# Side-chain changes in a minibinder against thymidylate kinase

The target is bacterial thymidylate kinase.

Target sequence: MREPAPPCPRGHGTYVKSRSGRLLAFEGLDGCGKTTQVERLAARLSAAGHDVLATREPTDGEWGRRIRARTLEGERAEPAEELRWFLEDRREHVAREIAPALEAGRVVLTDRYTLSTVAYQGARGIDWRTLLAEAEAEFPVPDLVVLLELEPATGMQRVRARGGPREAFEDRENLERVAEIFRAIAADYVARIPGSGSTDAVEVAIAACVDQRLGLPGFP

Starting binder sequence: SLRERVKRLLREQGFDVDDERIELTIFLMPLGGKEYITVNIRNRETGEVHWVIFDENGQVGAPSPPR

Predicted structure:
């Protein structure tokens, strides 16, 4: 496995990459705007001529369906079993979509990825530093994680304003722990962007961040 | 100057802009007929990166102050 590529400076030097595709993950609490911003960035990259795959976790595969069914029912498995379900979903996701897309030179945007497991399963008492190390060892390391930061209370309010029943992960104390772990992650591929600004403000910040980090042709 | 204006705005948000470990990069980003001031704040020692966004009037999209 090759080390993650360093950010591509503006003006392009003689930097050579060994992987043609790029992996970007959007992370943060529910209600922070991840889905909207994935859509906006995908549109902007596509308009700039890039071949984009927009995807998400949990997937629609076997393990992802189990996760979503359990969440909608308000049930949570024991932490270790829950972790196993997310890891199997990710193994399926990487094998079927992410790895092939990266080999094909596509820009992959995923709504949630490894840091979701680190934060959410870490909040249940699993050592999150171990989870992070294991994720980096097993799964493709993102070229960039866009972490949309939002206060847990604000995120809960936004989710409730959309309607529907409470989900299993809406416990405020749990979300405070999740947010705390997100804040503690120090990986150099993580960029922290405020999620509480206007949708347009957040979009332009993400575009600037992607340009600075990746230097994609014709972008931003 | 734009840099001095940005420093003042960041101080109002609780950032220690005079800390020698802090590196600021400023982007002027147009969208929807507006111009946004987007600031990359990097700590040279830790590698930690934060982004702060101001609209053309200096109103902010709720930044996260450094630890």

Every structure here, and every verdict on whether a change strengthens, weakens or maintains binding, is computed rather than measured.

1. What happens when the binder takes Thr38→Phe and Ile53→Tyr? Predicted affinity decreases. In the starting design, Thr38 on the second strand rests against target Ala205, and Ile53 on the third meets target Pro194, Ala201 and Ala205. The variant cannot be placed reliably; two aromatic rings may be too bulky for this spot.

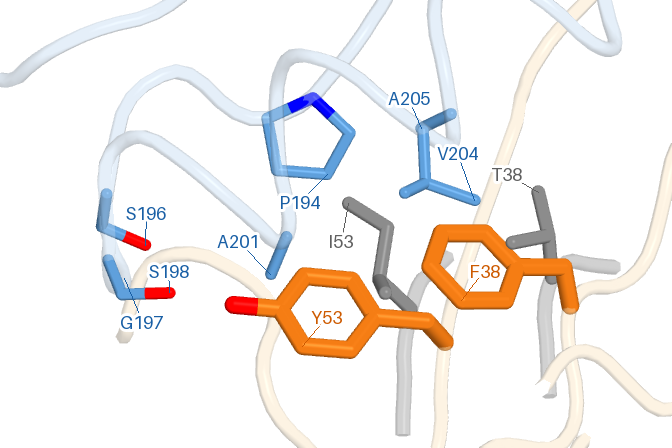
Thr38→Phe and Ile53→Tyr near target Pro194, Ala201 and Ala205, with old side chains gray, new ones orange and target residues blue. Here and below, any dashes link polar atoms that lie close in one sampled model; the text counts only contacts that most of the models share.

2. How does the binder fare with Tyr36→Gln and Glu48→His? The pair is predicted to be harmful. Tyr36, on the second strand, covers target Ala201 and Val204, while Glu48 on the third has no steady partner. The new contacts are uncertain, but a polar amide is plausibly a poorer cover for that nonpolar patch than a ring.

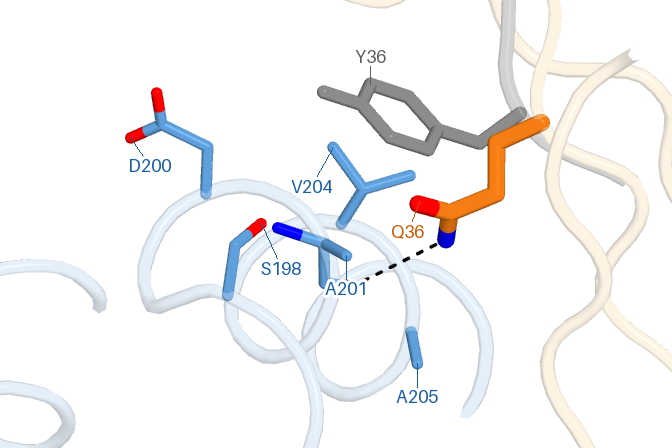
Tyr36→Gln near target Asp200, Ala201 and Val204.

3. Do Val49→Leu and His50→Asp, neighbors on the binder's third strand, make a difference? They decrease predicted affinity, so the starting sequence remains the best design so far. Both original residues only graze target Arg192, and the variant has no dependable modelled position. The contacts do not explain the loss.

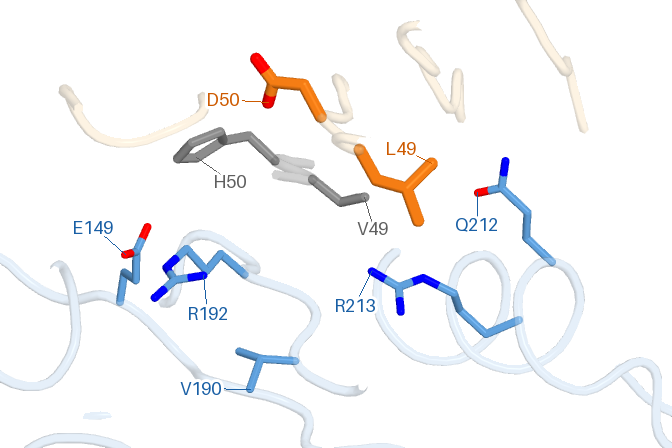
Val49→Leu and His50→Asp near target Val190, Arg192 and Gln212.

4. What follows from Asn40→Gln on the binder's second strand and Gly61→Val in a loop? Predicted affinity increases greatly, and both changes are carried forward. Gln40 keeps the hydrogen bond that Asn40 makes to target Gln212. Where Gly61 only brushes the surface, Val61 lies against target Ala201 and forms a backbone-to-backbone hydrogen bond with target Ser198. Binder Ser64 also gains packing and a backbone hydrogen bond with target Ser196. A better-anchored loop is a likely explanation, although neither change is tested alone.

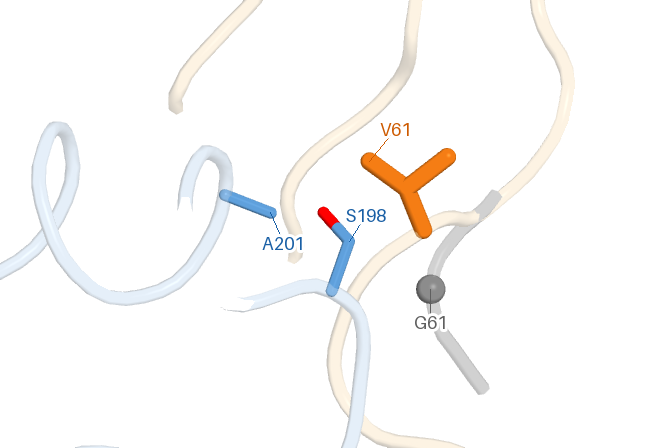
Gly61→Val beside target Ser198 and Ala201, with the earlier binder laid onto the variant's pose.

5. What is the effect of Phe27→Trp on the binder's first strand, together with Ser64→Ala? The changes are predicted to be harmless, but bring no clear gain and are not kept. Trp27 preserves the ring's contacts with target Ala208 and Gln212 and adds a hydrogen bond to Asp211. Ala64 still holds target Ser196 but, lacking a hydroxyl, loses the bond to the Gly197 backbone. Binder Met29 and Thr38 also give up some packing, so gains and losses may cancel.

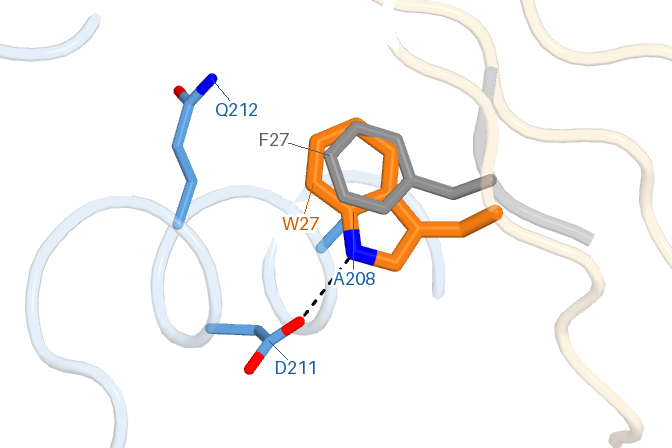
Phe27→Trp beside target Ala208, Asp211 and Gln212.

6. How does the binder respond to Met29→Val and Leu31→Asp on its first strand? Predicted affinity decreases sharply. Met29 spans target Val204, Ala207, Ala208 and Pro220, and Leu31 lies against target Asp200, Glu203 and Val204. No trustworthy pose emerges for the variant. Valine may lack methionine's reach, and aspartate would bring a negative charge close to two acidic target residues.

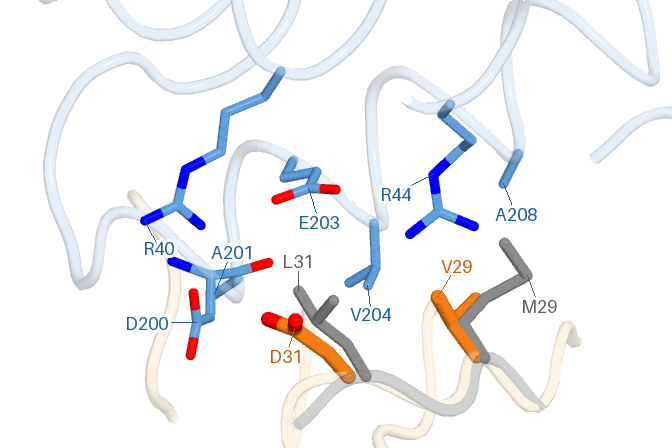
Met29→Val and Leu31→Asp near target Asp200, Glu203, Val204 and Ala208, with the variant laid onto the earlier design's pose.

7. What about Leu31→Tyr with Ser64→Gln? This combination is predicted to be very harmful, and the binder's placement becomes uncertain. Tyrosine may not fit leucine's place against target Asp200, Glu203 and Val204, while glutamine may be too long to reproduce serine's hydrogen bond to the backbone of target Gly197.

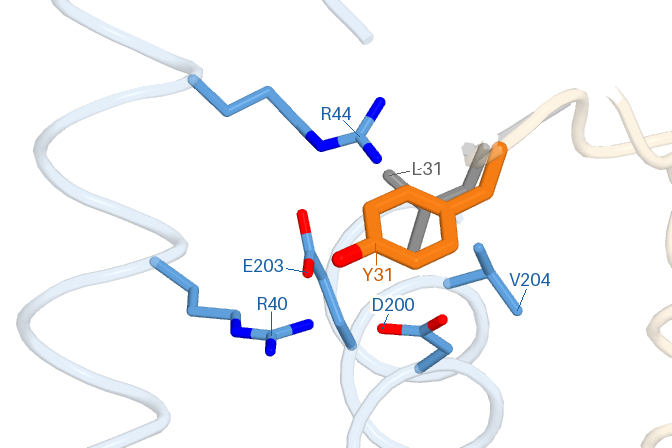
Leu31→Tyr near target Asp200, Glu203 and Val204, with the variant laid onto the earlier design's pose.

8. What do Phe27→Tyr and Trp51→Tyr do? Predicted affinity decreases relative to the best design so far, from trial 4. Tyr27 hydrogen-bonds to target Asp211 but leaves Gln212. On the third strand, Tyr51 retains target Ile193 and Cys209 but trades Pro194 and Ala208 for Ala205. The hydrogen bonds of binder Gln40 and Val61 also disappear, suggesting that the new rings shift how the binder sits.

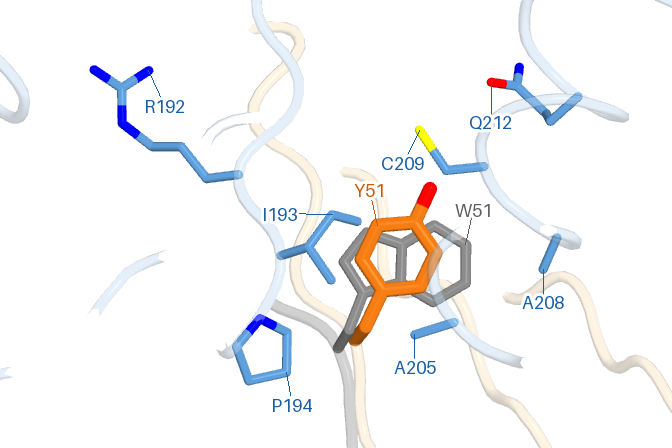
Trp51→Tyr among target Ile193, Pro194, Ala205, Ala208 and Cys209.

9. Where do Gly32→Asn and Ile53→Val lead? They are predicted to be helpful, and both are kept. In a binder loop, Gly32 has no steady contact, whereas Asn32 hydrogen-bonds to target Asp200. Val53 stays on target Ala201 and exchanges Ala205 for Val204, and binder Ala62 now reaches Ala201 too. The added hydrogen bond, the smaller side chain or both could be responsible.

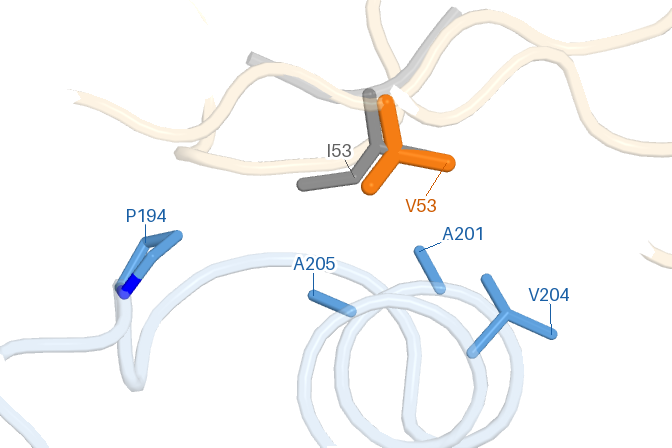
Ile53→Val near target Ala201, Val204 and Ala205.

10. How do Phe27→His and Leu31→Val affect this design? Predicted affinity decreases steeply. His27 makes a hydrogen bond to target Asp211 in place of phenylalanine's packing against Ala208. The shorter Val31 still touches target Asp200 and Val204 but misses Glu203. The new polar contact apparently cannot make up for reduced packing along the first strand.

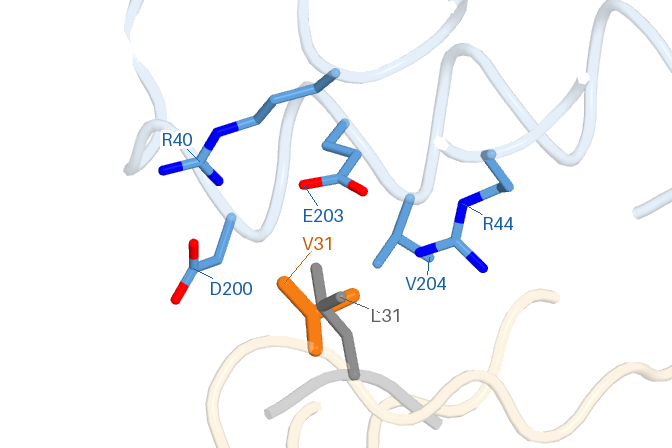
Leu31→Val beside target Asp200, Glu203 and Val204.

11. What comes of pairing Leu31→His with the loop change Pro63→Thr? The result is a large decrease in predicted affinity. His31 forms hydrogen bonds to target Arg44, Asp200 and Glu203, but loses leucine's packing against Glu203. Thr63 only skims target Pro194, where proline sits snugly, and binder Val53 loses target Ala201 and Val204. Surface hydrogen bonds compete with water, so they may be worth less than the lost packing.

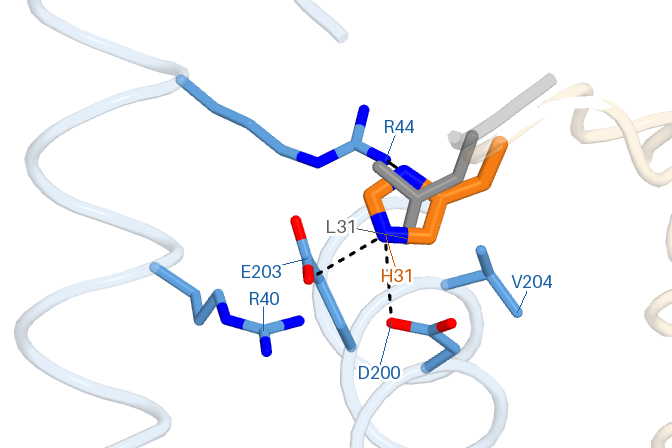
Leu31→His beside target Arg44, Asp200, Glu203 and Val204.

12. What if the binder carries Val53→Met and Ala62→Asn? The changes are predicted to be strongly harmful. Val53 and the loop residue Ala62 both touch target Ala201, and Val53 also meets Val204. With no reliable model of the new complex, crowding by two larger side chains is only a possible cause.

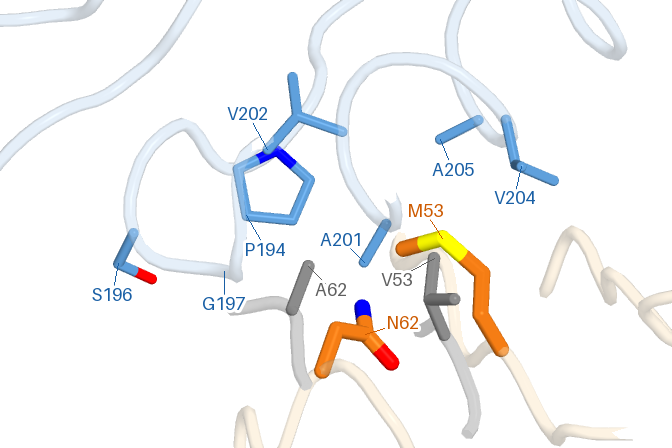
Val53→Met and Ala62→Asn near target Pro194, Ala201 and Val204.

13. How does a variant with Thr38→Val and Val61→Gln compare? Its predicted affinity increases, making it the best design so far. Valine replaces threonine's hydroxyl with a methyl group, extending contact from target Ala205 to Val204 and Ala208 as well. Gln61 gives up target Ala201 but keeps the backbone bond with Ser198. A better nonpolar match at binder position 38 may contribute, though the two effects cannot be separated.

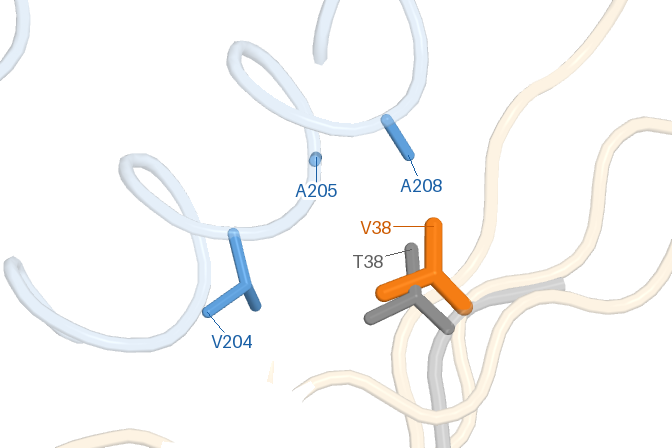
Thr38→Val against target Val204, Ala205 and Ala208.

14. What results from Phe27→Leu and Gln61→Ile? Predicted affinity decreases substantially. Leu27 keeps target Ala208 but loses Gln212. Ile61 gains contact with target Ala201, yet its backbone no longer bonds to Ser198. The missing ring, the missing loop anchor or both may account for the drop.

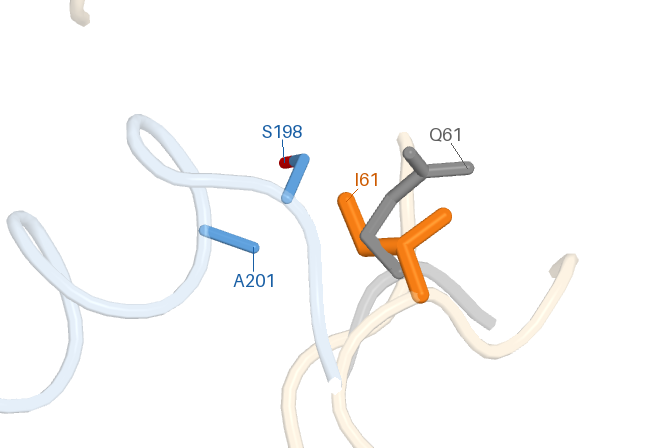
Gln61→Ile beside target Ser198 and Ala201.

15. How do Phe27→Ile and Tyr36→Met play out? They are predicted to be very harmful. Ile27 holds target Ala208 without Gln212, Met36 holds target Val204 without Asp200, and binder Val38 loses target Ala205. These aliphatic side chains seem to cover the target helix less fully than the flat rings they replace.

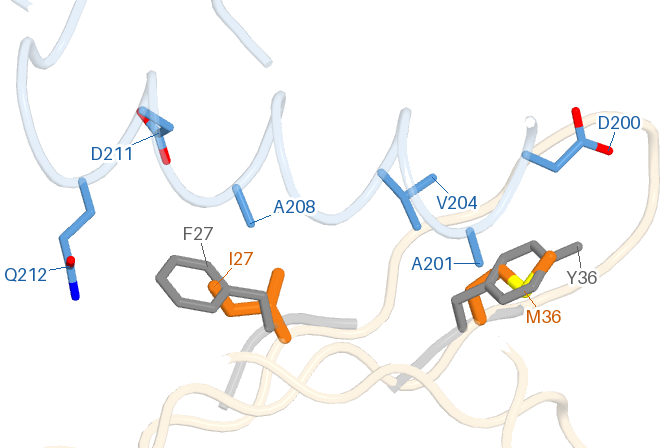
Phe27→Ile and Tyr36→Met near target Asp200, Val204, Ala208 and Gln212.

The best design overall comes from trial 13. It carries Gly32→Asn, Thr38→Val, Asn40→Gln, Ile53→Val and Gly61→Gln, and its predicted affinity is far above that of the start.

Final binder sequence: SLRERVKRLLREQGFDVDDERIELTIFLMPLNGKEYIVVQIRNRETGEVHWVVFDENGQVQAPSPPR

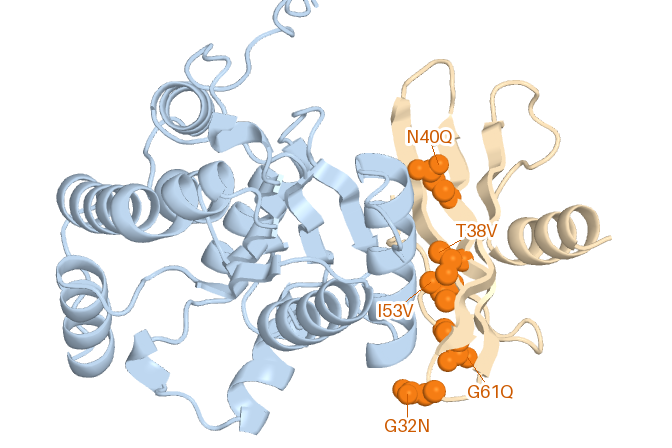
The final complex, with the target pale blue, the binder pale orange and side chains that differ from the start as orange spheres.

The predictions favor a binder whose strands lay a mostly nonpolar face on the target helix from Asp200 to Gln212. That face has large rings at binder positions 27 (Phe, with Trp apparently tolerated), 36 (Tyr) and 51 (Trp), with Met29 and Leu31 around target Val204. Compact valines at 38 and 53 suit the target's alanines. The favored polar links join binder Asn32 to target Asp200, binder Gln40 to target Gln212, and the backbone of binder residue 61, as Val or Gln, to target Ser198.

Because the changes come in pairs, preferences at single positions are inferences. The predictions argue against bulk at binder positions 38, 53 and 62, against shrinking or removing the large rings, and against trading nonpolar packing for surface hydrogen bonds. Leu31 appears best left alone, since every variant that replaces it has much lower predicted affinity.